Minibinder variants against a Chryseobacterium YubB ferredoxin-like domain-containing protein

The starting design is a 74-residue minibinder that lays a helix and a strand against the target, a YubB ferredoxin-like domain-containing protein from Chryseobacterium.

Target sequence: MANWCNNTLVFVGTPGAIEQITVLFNTIAQMGQQIDFEKLPDFLGGTEDHFFCYISYNHDGMVEYETRWTPNIQAVVRIAKHYNVDFTLGYQEISNCLYGMATYANGILKTICLDPMDFGRF

Starting design: NPPEPPDSPEAKALYKMQLLAIDAAIDDYEKTHPFDPDNKKDMDAVVALAWKKLPPEVRARVSLRLTITMEELR

This is the structural model for those sequences.
Amino acid sequence: MANWCNNTLVFVGTPGAIEQITVLFNTIAQMGQQIDFEKLPDFLGGTEDHFFCYISYNHDGMVEYETRWTPNIQAVVRIAKHYNVDFTLGYQEISNCLYGMATYANGILKTICLDPMDFGRF
Amino acid sequence: NPPEPPDSPEAKALYKMQLLAIDAAIDDYEKTHPFDPDNKKDMDAVVALAWKKLPPEVRARVSLRLTITMEELR
């Protein structure tokens, strides 16, 4: 019944920053579905977005995971600001034909989302 | 004929091509013009640029209908 959004995330930054991000996502992945925010850095709290679920890949700055309904872009922005990295996030929610991408570079967040009602029509 | 369903591998590849073409078109447009996604002239220009970036065999299968937002974050 619940809709899930698939997320493919690629961070770009120094090797040290990428290693710290990998550790962060390993910590989140070990919590499973019961997230203990007291064991996470403070900058991850207080977001309106759904949190990282079902992390299925985490290597060298590339992370694959699910969120409820929509992508958790604001949570990813907080990570990028904290570690001073850029990112590209590709996302899709199949039930509502949501296909889009978000890029963050040079302090600018750019999102591009295909119109789900008219895919491939002229 | 209508496009393939959104969840087919071919459809996902076409959607990815559209997203990447638009992203590159915005970059090209911003070399000489500030891009405002709420400005119809700017949007039409970016769509035209993105269209030209697609292979000819892909153009018949895509619509380039999309929403763009840009936000400066400090």

All structures here are computed, and the outcomes are predictions from their interfaces rather than measurements.

The binder's strand pairs with the target's through backbone hydrogen bonds to target Leu109, Thr111 and Cys113. Its first helix covers a hydrophobic surface made of target Tyr99, Met101, Ile112 and Leu114, while binder Asp23 and Asp27 form salt bridges with target Lys110. Each trial is made on the working design, the best so far, and compared with it.

Trial 1 is V62P/L73N. Binder Val62 grazes target Phe122, and Leu73 sits against target Val77, Tyr104 and Leu109. Predicted affinity decreases sharply, and no reliable pose emerges. A polar amide probably suits the leucine's hydrophobic site poorly, though the proline may also contribute.

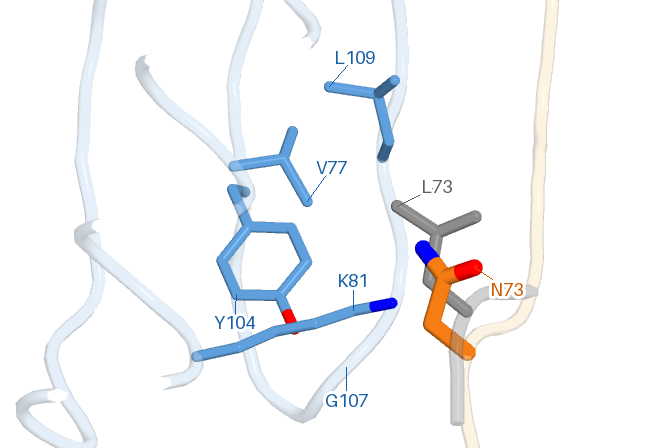
L73N by target Val77, Tyr104 and Leu109, with the old side chain gray, the new one orange and target residues blue. Dashes in these pictures mark polar contacts in a single prediction; the description keeps to bonds found in a majority of the models.

Trial 2, K40P/W51E, changes two residues in the binder's second helix, neither in steady contact with the target. The predicted loss is large and the binder's placement uncertain. Contacts do not explain this; a helical proline or the loss of a large aromatic may destabilize the fold.

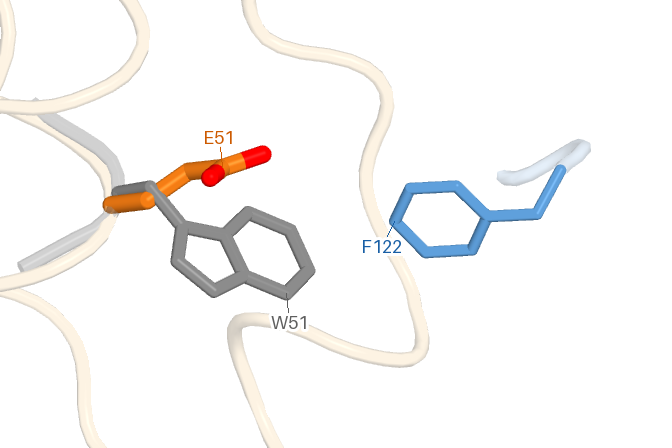
W51E overlaid on the earlier pose, with target Phe122.

In trial 3, K12I/L66Y replaces a helix lysine that brushes target Gln92 and Tyr99, and a strand leucine resting on target Leu114. The variant scores below the working design. Binder Ile12 makes only glancing contacts and Tyr66 still meets target Leu114, leaving the cause unclear.

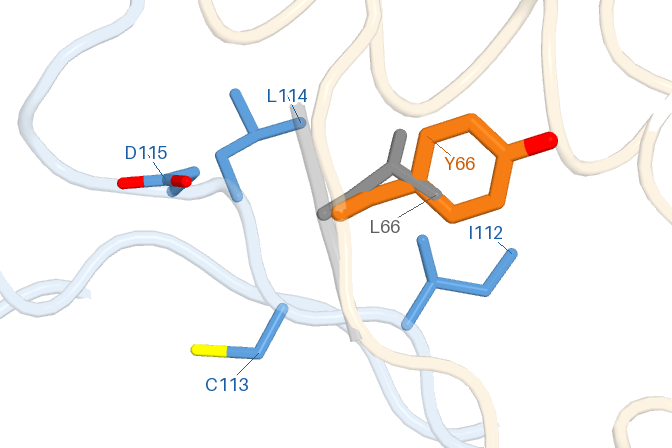
L66Y beside target Ile112 and Leu114.

Trial 4, S63P/L73N, alters a loop serine lightly touching target Asp118 and Arg121, along with the leucine on target Val77, Tyr104 and Leu109. A large predicted loss follows. Binder Asn73 keeps the backbone bond to target Gly107 but none of the packing, Pro63 has no steady contact, and Leu66 leaves target Leu114. Reduced hydrophobic burial is a likely cause.

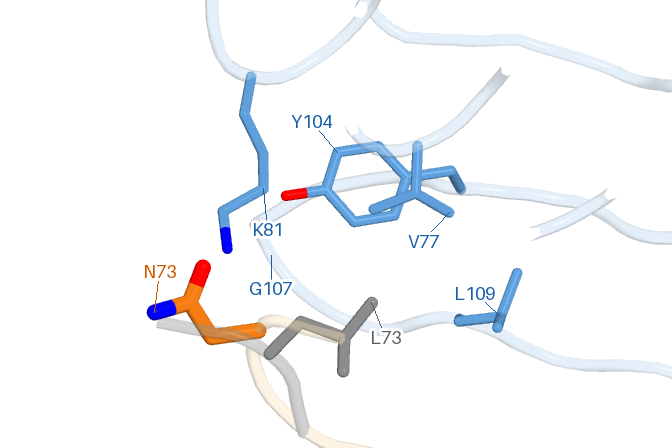
L73N with target Val77, Tyr104, Gly107 and Leu109.

Trial 5 makes P6Y/T67K. Binder Pro6 and Thr67 hydrogen-bond through their backbones to target Tyr99 and Cys113, respectively. The pair scores far below the working design, without a dependable pose. Proline stiffens loops and threonine favors strands, so either mutation might loosen a backbone used in binding.

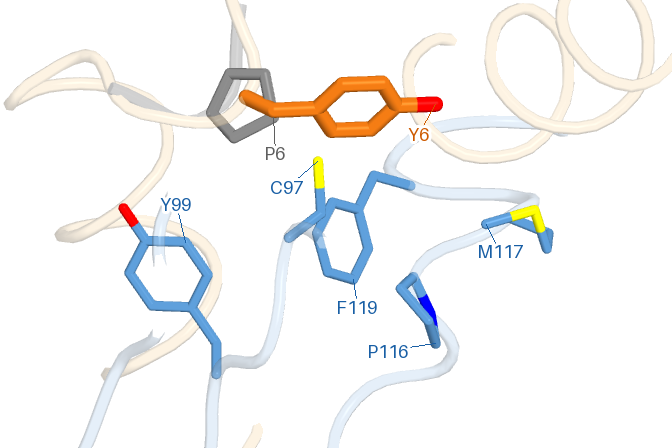
P6Y overlaid on the earlier pose, near target Tyr99 and Phe119.

Trial 6 is L19P/E71D. Binder Leu19 lies across target Gly100, Met101, Ile112 and Leu114, and Glu71 pairs with the backbone of target Leu109. Predicted affinity decreases steeply, and the complex cannot be modelled with confidence. Proline plausibly disrupts both the helix and its packing, although aspartate is also a poor strand former.

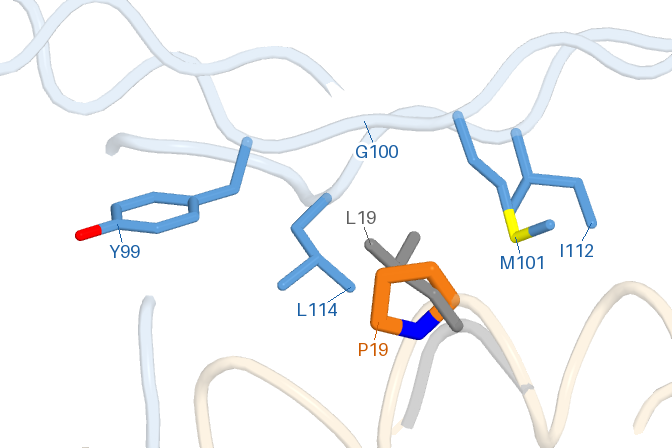
L19P overlaid on the earlier pose, with target Met101, Ile112 and Leu114.

Trial 7 introduces Y15F/R74N. Binder Tyr15 nestles against target Tyr99, Leu114 and Phe119, and the terminal Arg74 has a backbone hydrogen bond to target Lys81. Predicted affinity increases, and this becomes the working design. Binder Phe15 keeps those neighbors and adds target Phe122, Leu19 reaches target Tyr99, and Asn74 has no steady contact. Removing the hydroxyl may suit these nonpolar surroundings, though neither mutation is tested alone.

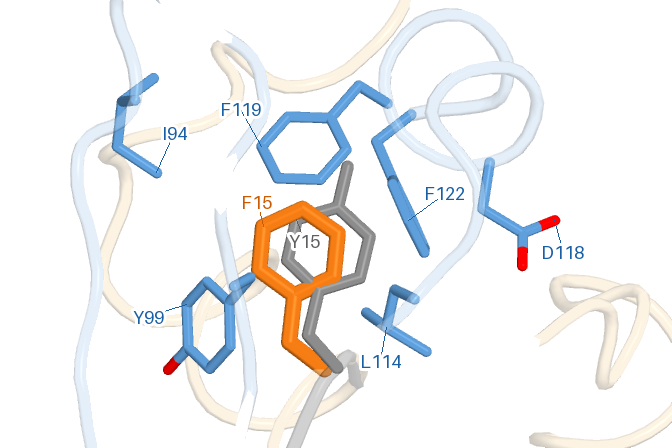
Y15F among target Tyr99, Leu114, Phe119 and Phe122.

Trial 8 is S63Q/T67I. Binder Ser63 now hydrogen-bonds to target Asp118, and Thr67 to target Asp115 in addition to its strand pairing. The result is a large predicted loss, with no trustworthy pose. Both mutations remove a small hydroxyl side chain that probably suits the neighboring carboxylate.

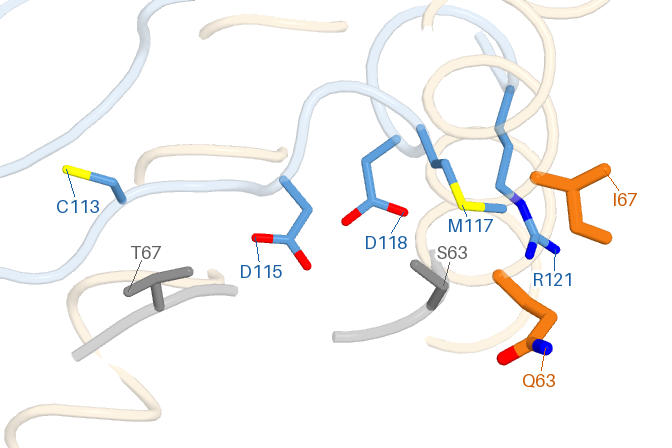
S63Q/T67I overlaid on the earlier pose, by target Cys113, Asp115 and Asp118.

In trial 9, Q18K/S63K puts lysines in place of a glutamine lying on target Leu114 and the serine bonded to target Asp118. It scores far below the working design. Binder Lys18 keeps its packing and gains a salt bridge to target Asp118, but Lys63 lacks the serine's bond and Phe15 loses target Phe122. The new charge pair apparently cannot make up the difference.

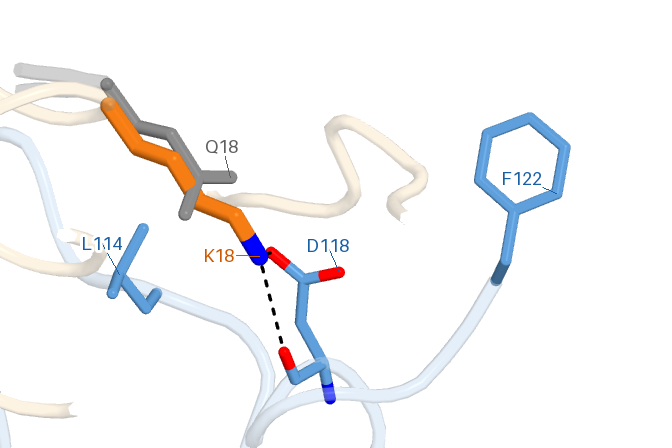
Q18K with target Leu114, Asp118 and Phe122.

Trial 10, R61E/S63F, changes an arginine that skims target Phe122 and the same serine on target Asp118. Predicted affinity decreases greatly, and the binding mode is unresolved. Phenylalanine cannot supply the serine's hydrogen bond, and the charge reversal may add to the cost.

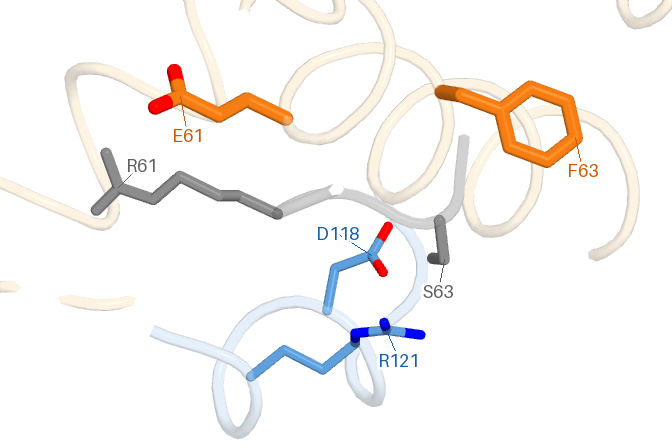
R61E/S63F overlaid on the earlier pose, with target Asp118 and Arg121.

Trial 11 makes E4L/K16N. Binder Glu4 has no steady partner on the target, and Lys16 only brushes target Tyr99. There is a predicted gain, and both mutations are kept. Binder Leu4 lies against target Phe122 and bonds with its backbone, Asn16 packs against and hydrogen-bonds to target Tyr99, and Lys12 gains a bond to target Gln92. Either mutation could help by engaging a previously idle position.

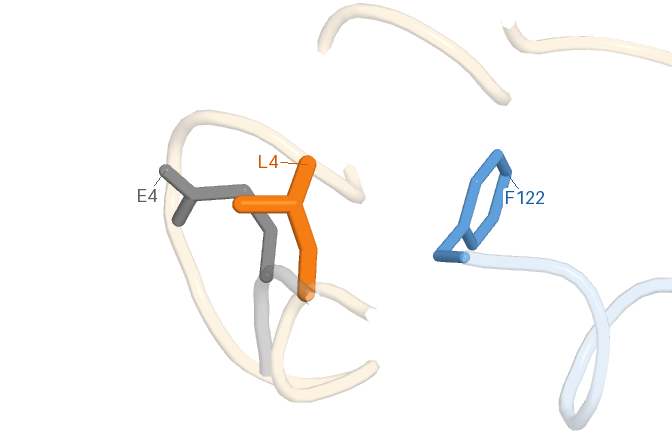
E4L beside target Phe122.

Trial 12 is L66Y/L73A. Binder Leu66 now rests on target Ile112, while Leu73 still covers target Val77, Tyr104 and Leu109. The variant scores far below the working design. Binder Tyr66 shifts to target Leu114, and Ala73 retains only target Tyr104 of those three, while adding a backbone bond to target Lys81. Alanine is probably too small, though L66Y also appears in an earlier loss.

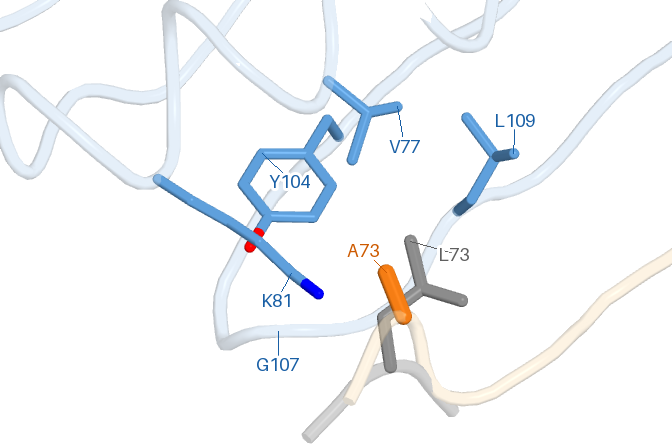
L73A with target Val77, Lys81, Tyr104 and Leu109.

Trial 13, I26W/M70H, replaces two binder residues that lean on target Lys110. The predicted loss is large. Binder Trp26 adds target Ile112 and His70 adds target Ile108, but the salt bridge from binder Asp23 to target Lys110 gives way to one from binder Glu30. The rings may crowd this lysine's surroundings.

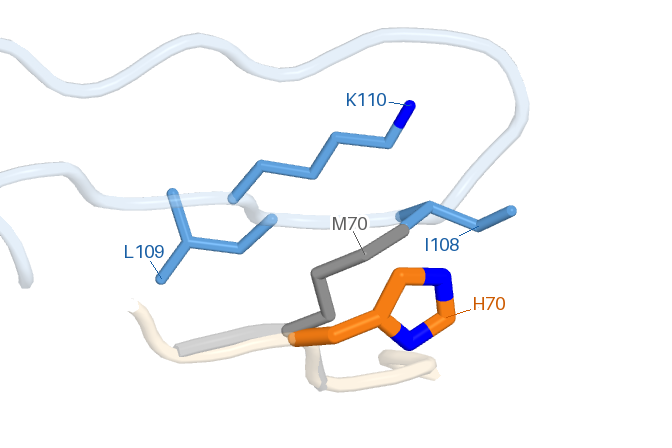
M70H near target Ile108 and Lys110.

Trial 14 introduces F15M/I22A. Binder Phe15 sits among target Tyr99, Leu114, Phe119 and Phe122, and Ile22 touches target Ile112. The variant scores above the working design and replaces it. Both positions keep their partners, while binder Leu19, Ile26 and Leu66 gain target Cys113, Ile112 and Leu114, respectively. A flexible methionine, a smaller alanine or both may let the helix settle more snugly.

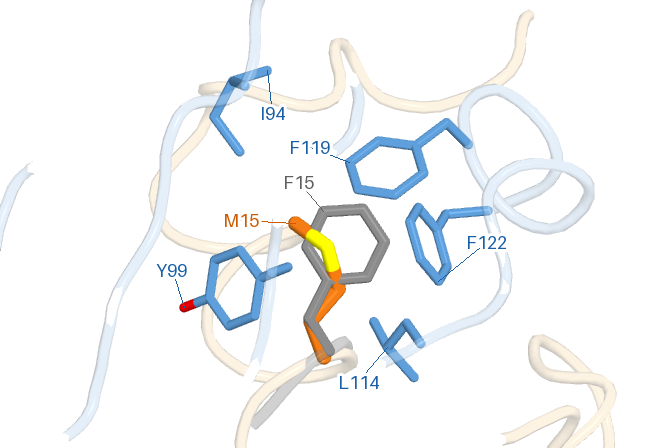
F15M among target Tyr99, Leu114, Phe119 and Phe122.

In trial 15, L19F/N74L changes the central leucine, which spans target Tyr99 to Met101 and Ile112 to Leu114, and the unengaged final residue. Predicted affinity decreases sharply. Binder Phe19 keeps the same neighbors and Leu74 grazes target Lys81, but Met15 loses target Phe119 and Lys12 loses target Gln92 and Tyr99. The larger ring may displace the helix.

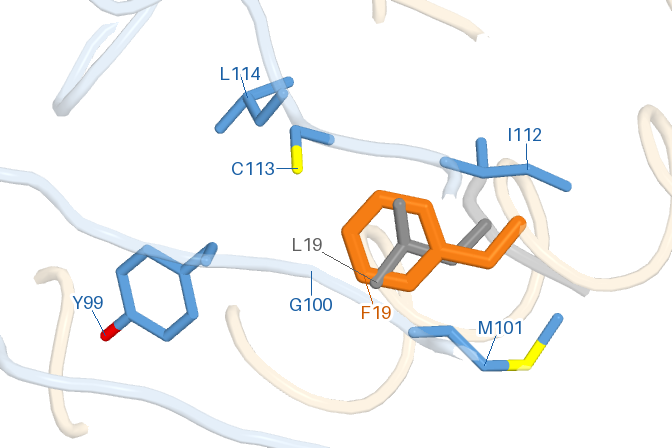
L19F against target Tyr99, Met101, Ile112 and Leu114.

Trial 16 is L66V/T69Q. Binder Leu66 contacts target Ile112 and Leu114, and Thr69 bonds to target Thr111 through both backbone and side chain. Predicted affinity is essentially unchanged, and the working design stays. Binder Val66 keeps only target Ile112, and Gln69 only the backbone bond, suggesting that strand pairing matters more here than the lost side-chain contacts.

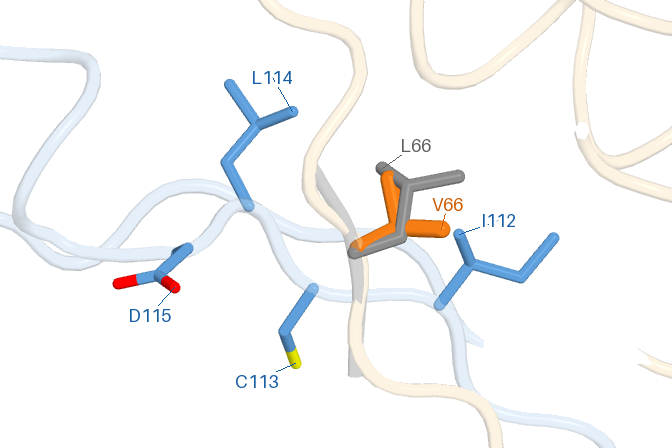
L66V beside target Ile112 and Leu114.

Trial 17, D7F/I68S, alters a loop aspartate just touching target Ile94 and a strand isoleucine on target Ile112. It brings a large predicted loss. Binder Phe7 spreads over target Gln92, Ile94, Tyr99 and Phe119, and Ser68 trades packing for a bond to the backbone of target Thr111. Binder Leu4 also releases target Phe122, so the lost contacts probably outweigh the new ones.

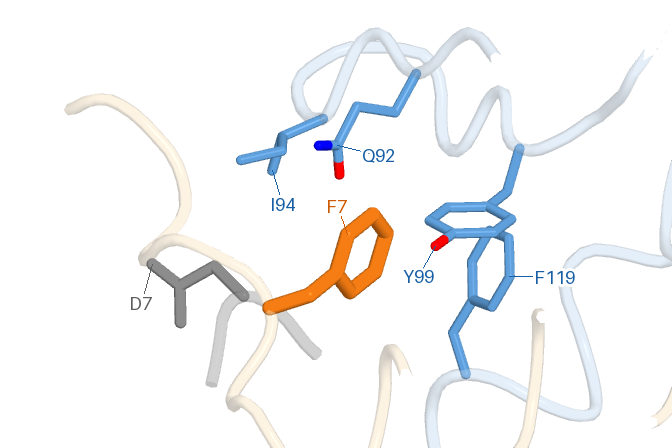
D7F with target Gln92, Ile94, Tyr99 and Phe119.

Trial 18 makes L19D/S63F, replacing the leucine at the center of the hydrophobic interface and the serine bonded to target Asp118. It scores far below the working design and yields no credible pose. Burying a carboxylate is likely costly, as may be losing the serine's bond.

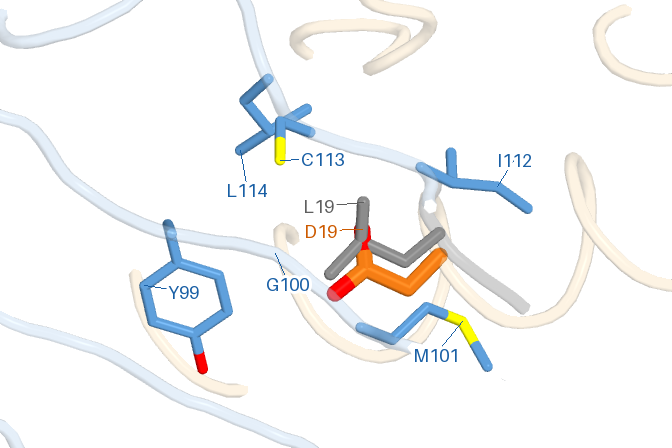
L19D overlaid on the earlier pose, with target Met101, Ile112 and Leu114.

Trial 19 is L4K/L73D. Binder Leu4 holds target Phe122, and Leu73 lies on target Val77, Tyr104 and Leu109. Predicted affinity decreases greatly. Binder Lys4 leaves target Phe122, while Asp73 exchanges its hydrophobic packing for a salt bridge to target Lys81 and a hydrogen bond to target Tyr104. These polar contacts appear to be poor compensation for the two leucines.

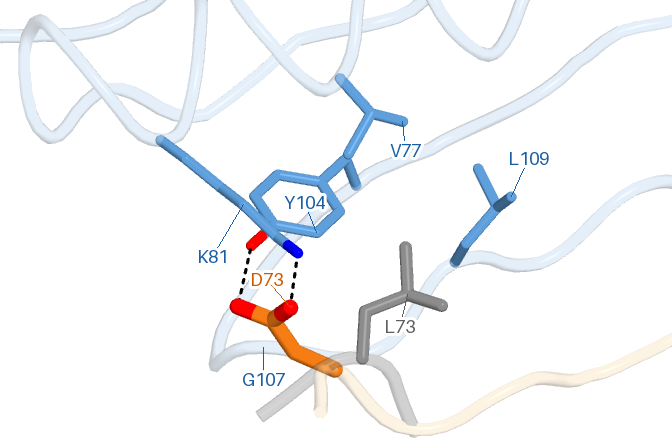
L73D with target Val77, Lys81, Tyr104 and Leu109.

The best design overall comes from trial 14. It carries E4L/Y15M/K16N/I22A/R74N relative to the start and scores far above it in predicted affinity.

Final design: NPPLPPDSPEAKALMNMQLLAADAAIDDYEKTHPFDPDNKKDMDAVVALAWKKLPPEVRARVSLRLTITMEELN

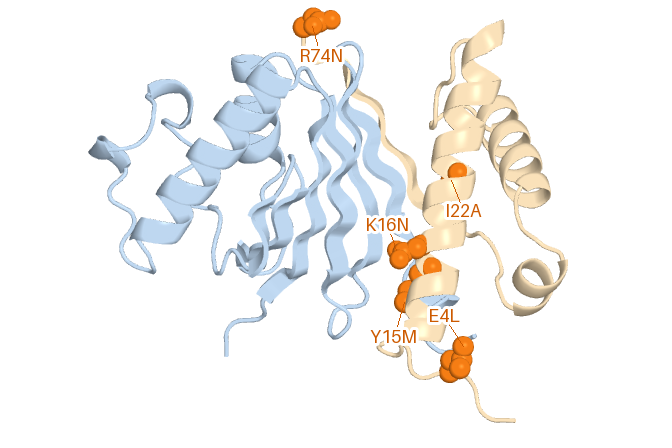
The whole final complex, with the target pale blue, the binder pale orange and side chains that differ from the start as orange spheres.

The predictions favor a binder that pairs its backbone along target Gly107 to Asp115 and covers the adjacent hydrophobic surface with moderately sized side chains. On the binder's helix, that means leucine at 19, methionine at 15 together with alanine at 22, asparagine at 16 for target Tyr99, and aspartates at 23 and 27 for target Lys110. Near the binder's ends, Leu4 engages target Phe122 and Leu73 covers target Val77, Tyr104 and Leu109. The small hydroxyl side chains of binder Ser63 and Thr67 suit target Asp118 and Asp115, while positions 66 and 69 tolerate valine and glutamine together.

The predictions disfavor proline, charge or an aromatic ring at binder position 19, small or polar residues at 73, tyrosine at 66, replacement of Ser63 and added bulk around target Lys110. Mutations away from the interface can also be costly, and a new salt bridge or aromatic contact need not repay the loss of existing packing. Because every trial pairs two mutations, each single-position preference remains an inference, best supported at 19, 63 and 73, where different substitutions point the same way.